The target was a DUF4828 domain-containing protein from Lacticaseibacillus.

Target sequence: MHNLIKGLKNSVPHRHHRHGNPAPTPMETLAQQYTGRYAFLDELTNKTHQIVVSKDLAIKIDGRVLPGTVTGISTDRLTFLDHYGYQLIITNGESGPTKVYDEAEDTTYNIIAPTTPTDES

Starting minibinder sequence: EEEEESEEERFRRFMEVLAVLRRGDPEEFRRRFEEMARELPGYFRSRFKRMTKKAARREGREEYIELIQ

The predicted pose of the binder on its target:
């Protein structure tokens, strides 16, 4: 007996996961360009900090949430307004984010090329 | 095990620090500023100190900048 008959009877799959992804929206496409984990160096303190941009564009610095919301996003930059009224601006380059401006610190940091531990084994 | 302050509580305490700064109460400002600075981790402590300095300049309380260490 071939699967011909079973196919007709089992034509109603329940969905626990997506069938055929819809194309990402323009906003989701822009968000993906910034999503990731990055490091930057504070040259005054000689300390490296981590900034994480989530897919929903929440921002963490050194593992702690910076409360705020995105107010602008383009292929060139992401502008984030924190709850204290200061901007954080991530500048995008050809291969991903390259700079982080923090108005609260009056400083623009360079994003260091990330080191991934999974590539070292 | 450390108690974690919510972001709403942290924001409100920062606004209280600014209110004390505006009133010109240096002893209360020093107390609230130091308490909050002590509790914040590295990068956020730096941000808090700089935001407080900016507020001091904006409010004409530049003498308070020496208290922001």
């Amino acid at each position: 007996m071939h699967n011909l008959i079973k196919g007709l009877k089992n034509s109603v799959p329940h969905r626990h996961h997506r069938h055929g992804n819809p194309a990402p929206t323009p906003m989701e496409t822009l968000a993906q360009q910034y999503t990731g984990r990055y490091a930057f160096l504070d040259e005054l303190t000689n300390k490296t900090h981590q900034i994480v941009v989530s897919k929903d564009l929440a921002i963490k610095i050194d593992g702690r949430v910076l409360p705020g919301t995105v107010t602008g996003i383009s292929t060139d930059r992401l502008t984030f307004l924190d709850h204290y009224g200061y901007q954080l601006i991530i500048t995008n380059g050809e291969s991903g984010p390259t700079k982080v401006y923090d108005e609260a610190e009056d400083t623009t940091y360079n994003i260091i090329a990330p080191t991934t531990p999974t590539d070292e084994s | 095990e450390e108690e974690e302050e919510s972001e709403e509580e942290r924001f409100r305490r920062f606004m209280e620090v600014l209110a004390v700064l505006r009133r010109g109460d240096p002893e209360e400002f020093r107390r609230r500023f130091e308490e909050m600075a002590r509790e914040l981790p590295g990068y956020f402590r730096s941000r808090f100190k700089r935001m407080t300095k900016k507020a001091a300049r904006r409010e004409g309380r530049e003498e308070y900048i020496e208290l922001i260490q």

All structures and binding outcomes described here were computed, and none rests on an experimental measurement.

## Design 1

Swapping F11W, F44R and K54R into the starting binder was predicted to destabilize the complex severely. Originally, F11 lay against the target's H83 and Y84, F44 against its I61, R64 and L66, and K54 formed a salt bridge with its D106. The variant could not be placed reliably, so the cause was uncertain, although an arginine seemed ill suited to the partly hydrophobic, partly positive surroundings of position 44.

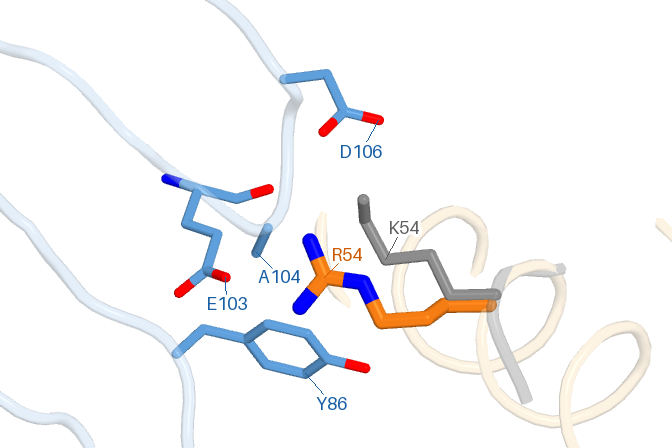
K54R, overlaid on the earlier pose near target Y86, A104 and D106, with the old side chain gray, the new one orange and target residues blue. Only one of the repeated predictions is pictured each time, with dashes for its possible hydrogen bonds; the text goes by what most predictions agree on, which may be fewer bonds.

## Design 2

Together, E3P, R10V and P41K were expected to enhance affinity, and this design became the incumbent. In the first helix, R10 had sat near the target's like-charged R64, whereas V10 only grazed R64 and Y84, plausibly relieving repulsion. K41 gave up the proline's contact with R64, and position 3 stayed off the interface. The binder's E5 also gained a backbone hydrogen bond to target R64. No single swap could be credited.

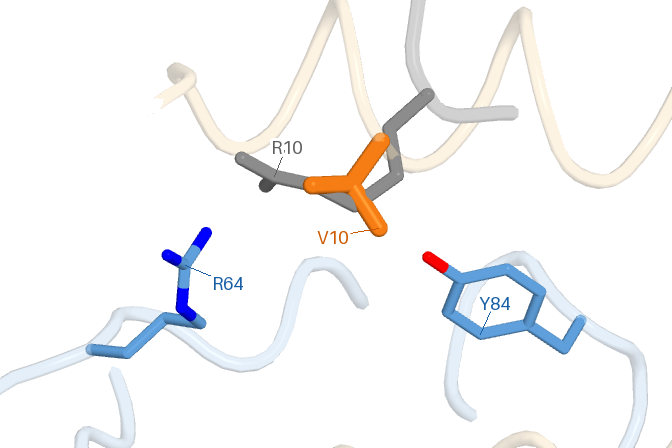
R10V beside target R64 and Y84.

## Design 3

The combination E4D, E7F and M51I was predicted to destabilize the complex and was not kept. F7 added target P67 to the V65 contact of E7, I51 met the target's Y84, Y86 and A104 just as methionine had, and position 4 made no steady contact. The contacts therefore did not explain the loss.

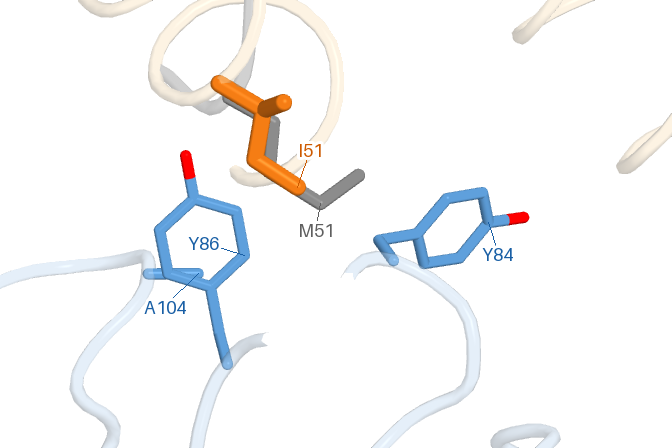
M51I among target Y84, Y86 and A104.

## Design 4

E5L and V20A were predicted to stabilize the complex, and both passed into the new incumbent. L5, in the N-terminal loop, retained the backbone hydrogen bond to target R64, while position 20 stayed clear of the target. Target Y84 gained a backbone hydrogen bond with the binder's F11 and a contact with its F48, suggesting an indirect improvement in fit.

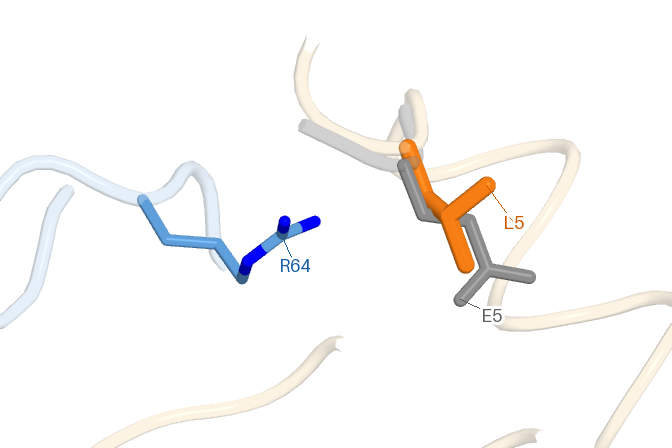
E5L next to target R64.

## Design 5

With P26R and R50S, expected affinity was essentially unchanged, and the incumbent stood. Position 26 lay outside the interface. In the third helix, S50 replaced the arginine's salt bridge to target E105 with a hydrogen bond, which apparently sufficed. The binder's F48 and M51 lost contact with target Y84 and A104, respectively, at no evident cost.

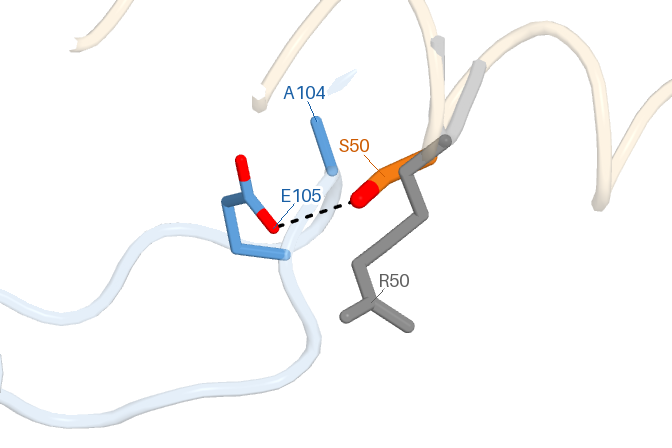
R50S near target A104 and E105.

## Design 6

F44M, R50S and Y64F left the predicted stability of the complex about level with the incumbent's. M44 touched target R64 but no longer I61 or L66, so the ring's full reach seemed dispensable here. S50 again hydrogen-bonded to target E105, and the binder's position 64, in the fourth helix, made no lasting contact.

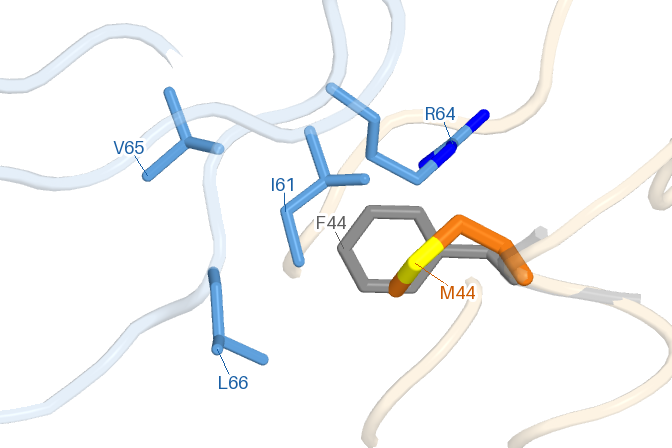
F44M beside target I61, R64 and L66.

## Design 7

No appreciable change in affinity was expected from E4P and R30K, which were not retained. Proline, like glutamate before it, merely brushed target R64, and position 30 in the second helix remained away from the target.

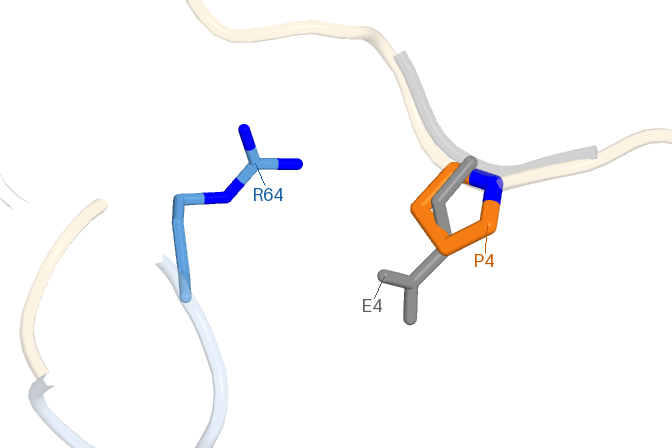
E4P near target R64.

## Design 8

Pairing F14Y with R50S was predicted neither to stabilize nor to destabilize the complex noticeably. Y14 preserved the aromatic contact with target Y84, and its hydroxyl found no new partner. S50 hydrogen-bonded to target E105, while the binder's F48 lost contact with target Y84.

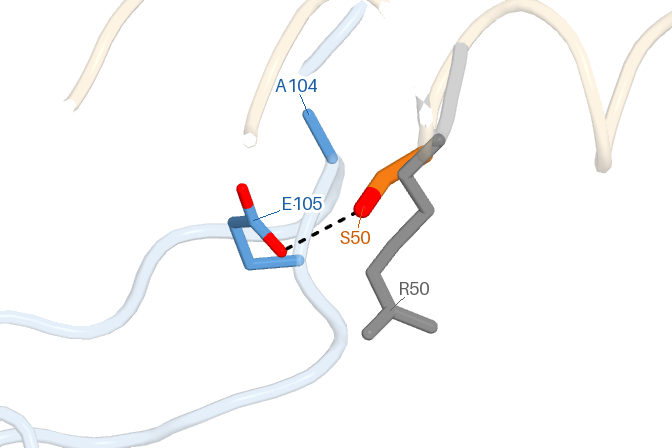
R50S alongside target A104 and E105.

## Design 9

F14Y, P26R and R50S together roughly matched the incumbent in expected affinity, without displacing it. Y14 and S50 behaved as before, and R26 stayed off the target. Target Y84 lost both the F11 backbone hydrogen bond and the F48 contact from the binder, suggesting that neither was essential.

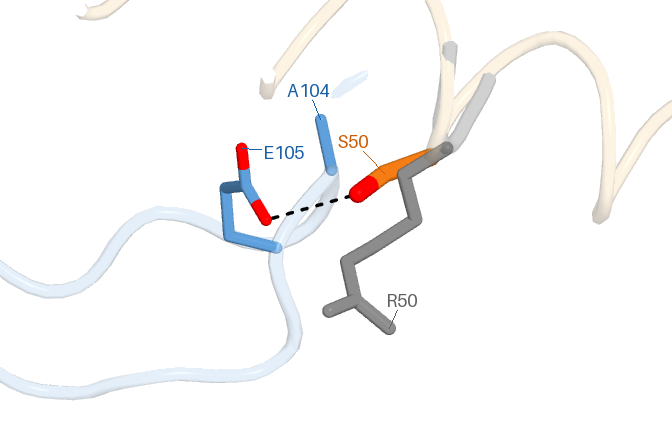
R50S with target A104 and E105.

## Design 10

R50S with A55E was expected to reduce affinity sharply, and no trustworthy binding mode emerged. Because R50S had repeatedly been tolerated, suspicion fell on A55E. The binder's A55 had no steady target contact, so glutamate may have disturbed the third helix or brought unfavorable charge toward the target.

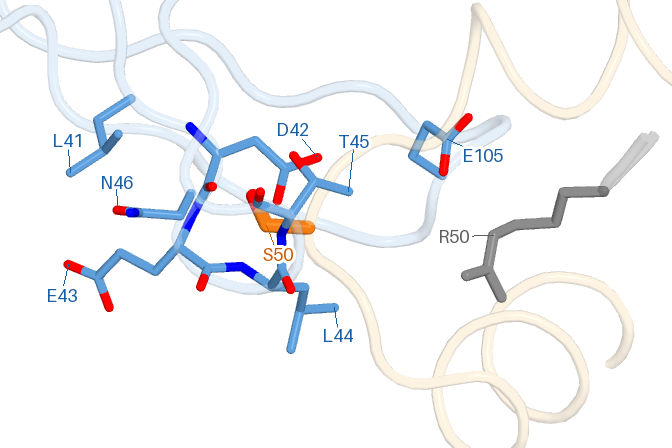
R50S, overlaid on the earlier pose near target E105 and the stretch from L41 to N46.

## Design 11

A large destabilization of the complex was predicted for F44V and R50K. K50 preserved the salt bridge to target E105, whereas V44 kept target R64 but lost I61 and L66. Methionine had shed the same contacts without penalty, so their loss alone was no explanation. Short, β-branched valine may have filled the site poorly or weakened the helix.

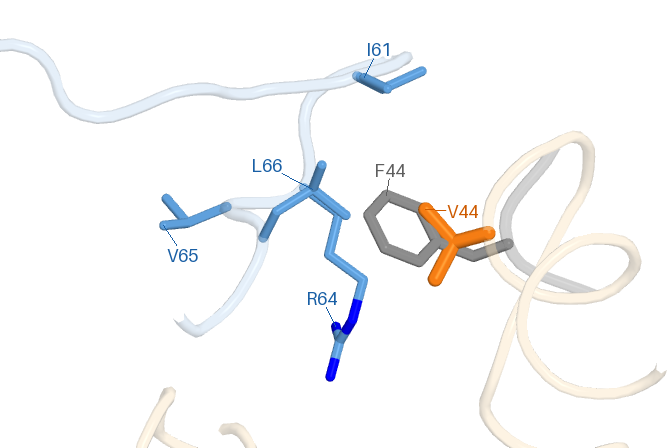
F44V beside target I61, R64 and L66.

## Design 12

P26R, A55E and E66R were predicted to destabilize the complex greatly, leaving the binder's position unresolved. None of the original residues had steadily contacted the target. P26R had been tolerated earlier, so A55E was again suspect, although E66R in the fourth helix could have contributed.

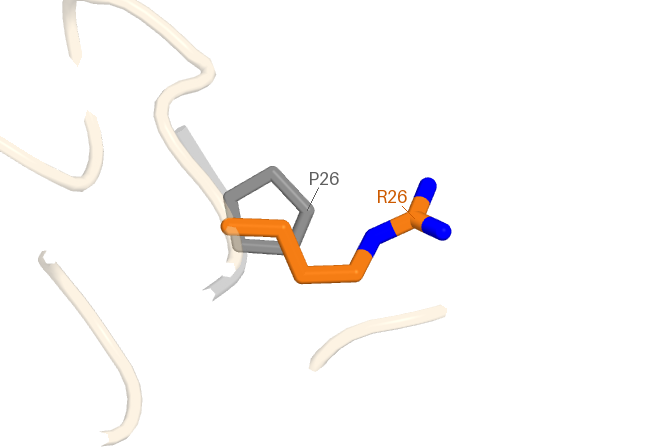
P26R, overlaid on the earlier pose, with no target residue close enough to be drawn.

## Design 13

Expected affinity was greatly reduced by S6D and Y43M, and the variant could not be modelled reliably on the target. S6 had only skimmed target R64, but Y43 had nestled among the target's F40, H49, I61 and Y109 and hydrogen-bonded to its D102. Methionine offers neither ring nor hydroxyl, making Y43M the likelier cause.

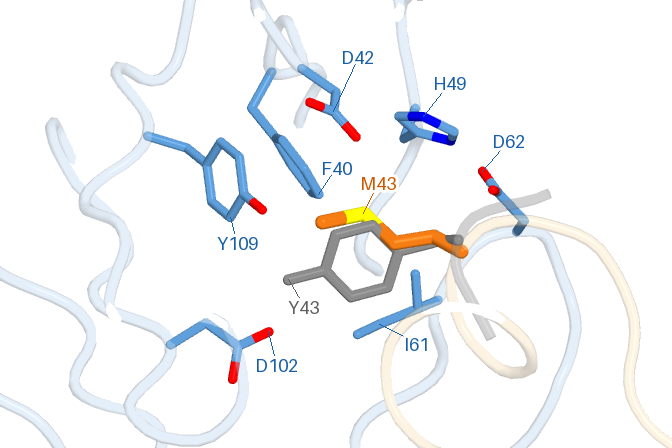
Y43M among target F40, H49, I61, D102 and Y109.

## Design 14

The first-helix swaps E7V and V10F were expected to reduce affinity substantially. V7 kept the glutamate's contacts with target V65 and P67, and F10 rested against target Y84, which valine had scarcely reached. Meanwhile, that tyrosine lost its interactions with the binder's F48 and F11 backbone. The new ring may have crowded it, but design 9 had tolerated the same losses, so the explanation remained incomplete.

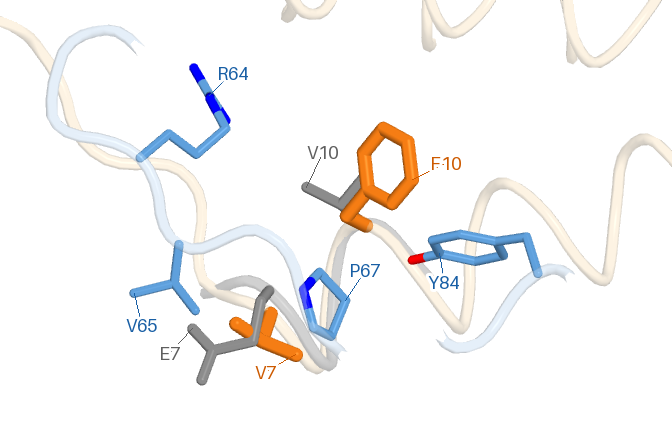
E7V and V10F near target R64, V65, P67 and Y84.

## Design 15

Combining P26R, F44M and A55E was predicted to destabilize the complex heavily, and gave no dependable binding geometry. Only F44 had contacted the target, at I61, R64 and L66. Yet F44M and P26R had each appeared in neutral designs, which strengthened the inference against A55E.

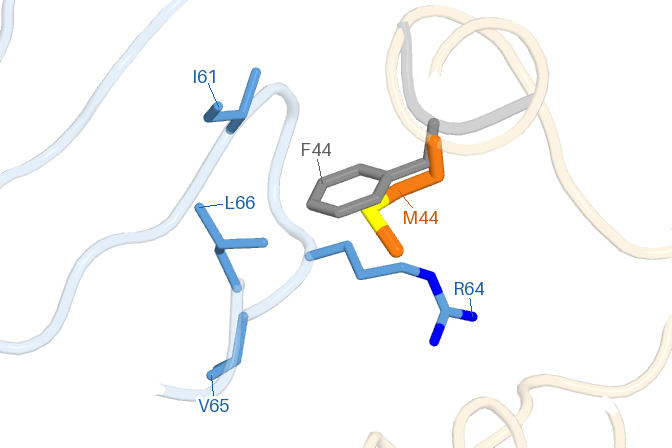
F44M, overlaid on the earlier pose beside target I61, R64 and L66.

## Design 16

For E39D and M51E, a steep reduction in affinity was expected, with no credible placement of the binder. E39 had been marginal, just reaching target R64, while M51 had lain against the target's Y84, Y86 and A104. A carboxylate in that largely nonpolar site would be costly to desolvate and probably accounted for much of the loss.

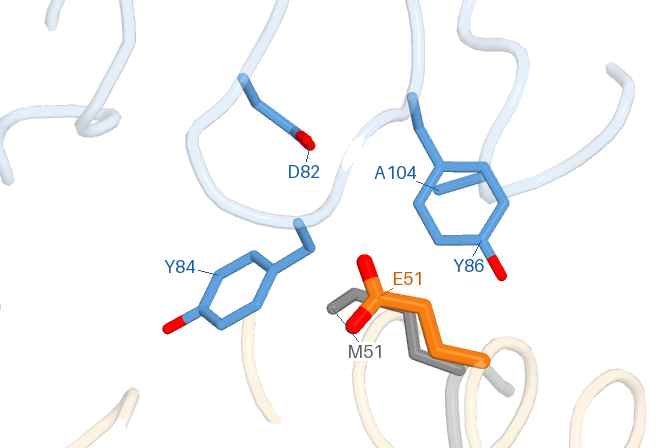
M51E near target D82, Y84, Y86 and A104.

## Design 17

E7K and F44Y were predicted to destabilize the complex markedly. K7 left the target's V65 and P67 and only brushed its H83, while Y44 retained target L66 but lost I61 and R64. The backbone hydrogen bonds from binder L5 to target R64 and from binder F11 to target Y84 also disappeared. Either the charge reversal or the added hydroxyl may have shifted the binder.

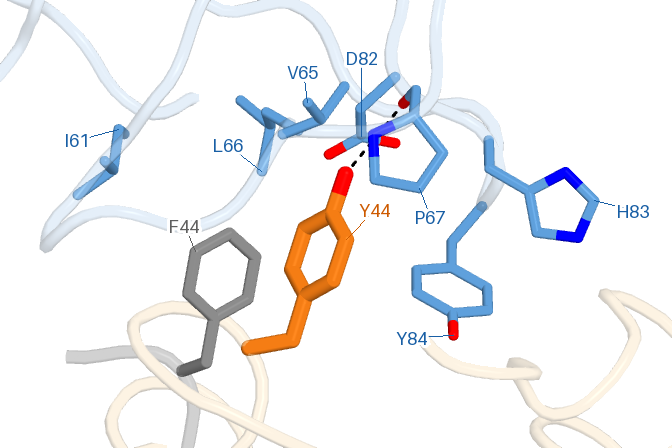
F44Y near target I61, L66, D82 and Y84.

## Design 18

F14W, F44V and K54H were expected to reduce affinity considerably. W14 still met target Y84, and H54 stayed against target Y86 while exchanging side-chain packing with A104 for a hydrogen bond to its backbone. V44 touched target I61 and R64 but not L66. Valine at this position was shared with design 11, implicating it without clearing the other swaps.

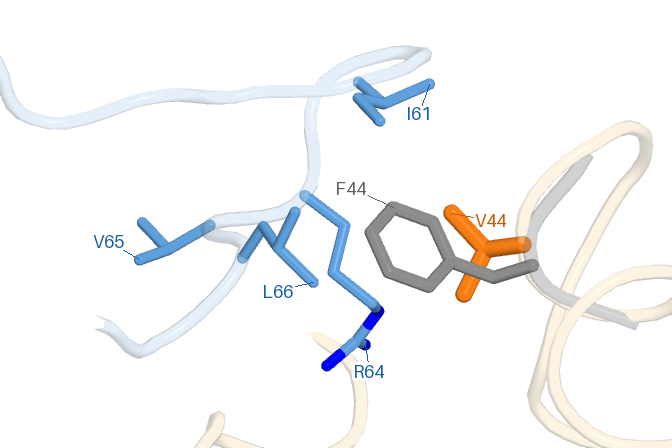
F44V with target I61, R64 and L66.

## What the predictions favored

Design 4 was the best overall, carrying E3P, E5L, R10V, V20A and P41K. Its interface was modelled with confidence, and its expected affinity was greatly enhanced over the start.

Final sequence: EEPELSEEEVFRRFMEVLAALRRGDPEEFRRRFEEMARELKGYFRSRFKRMTKKAARREGREEYIELIQ

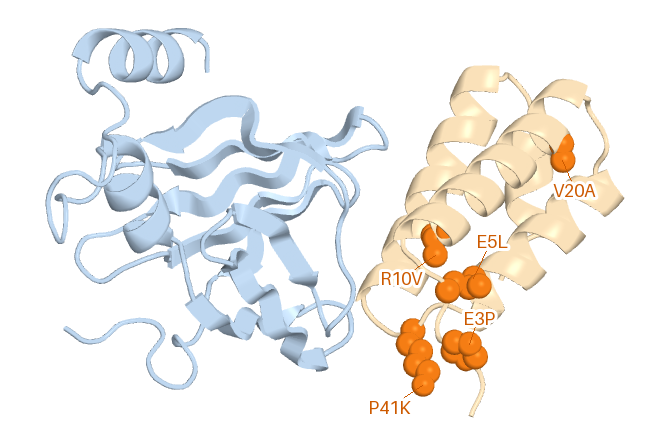
The final complex, with the target pale blue, the binder pale orange and side chains that differ from the start as orange spheres.

The binder's third helix carried most of the interface. The predictions favored tyrosine at 43, filling the target's aromatic-rich site and hydrogen-bonding to its D102, and a long nonpolar residue at 44, phenylalanine or methionine, near target I61, R64 and L66. R47, never swapped, formed salt bridges with target D82 and D102. Methionine at 51 suited the target's Y84, Y86 and A104, with binder K54 and R58 also engaging Y86. At position 50, either arginine or serine could partner target E105.

In the first helix, the favored arrangement placed aromatic residues at 11 and 14 against target Y84, glutamate at 7 along target V65 and P67, and a small, uncharged residue at 10 near target R64. Although no swap was tested alone, the predictions argued most consistently against glutamate at binder position 55 and valine at 44. More tentatively, they disfavored charge at 44 or 51, tyrosine at 44, bulk at 10, replacement of E7 and loss of Y43.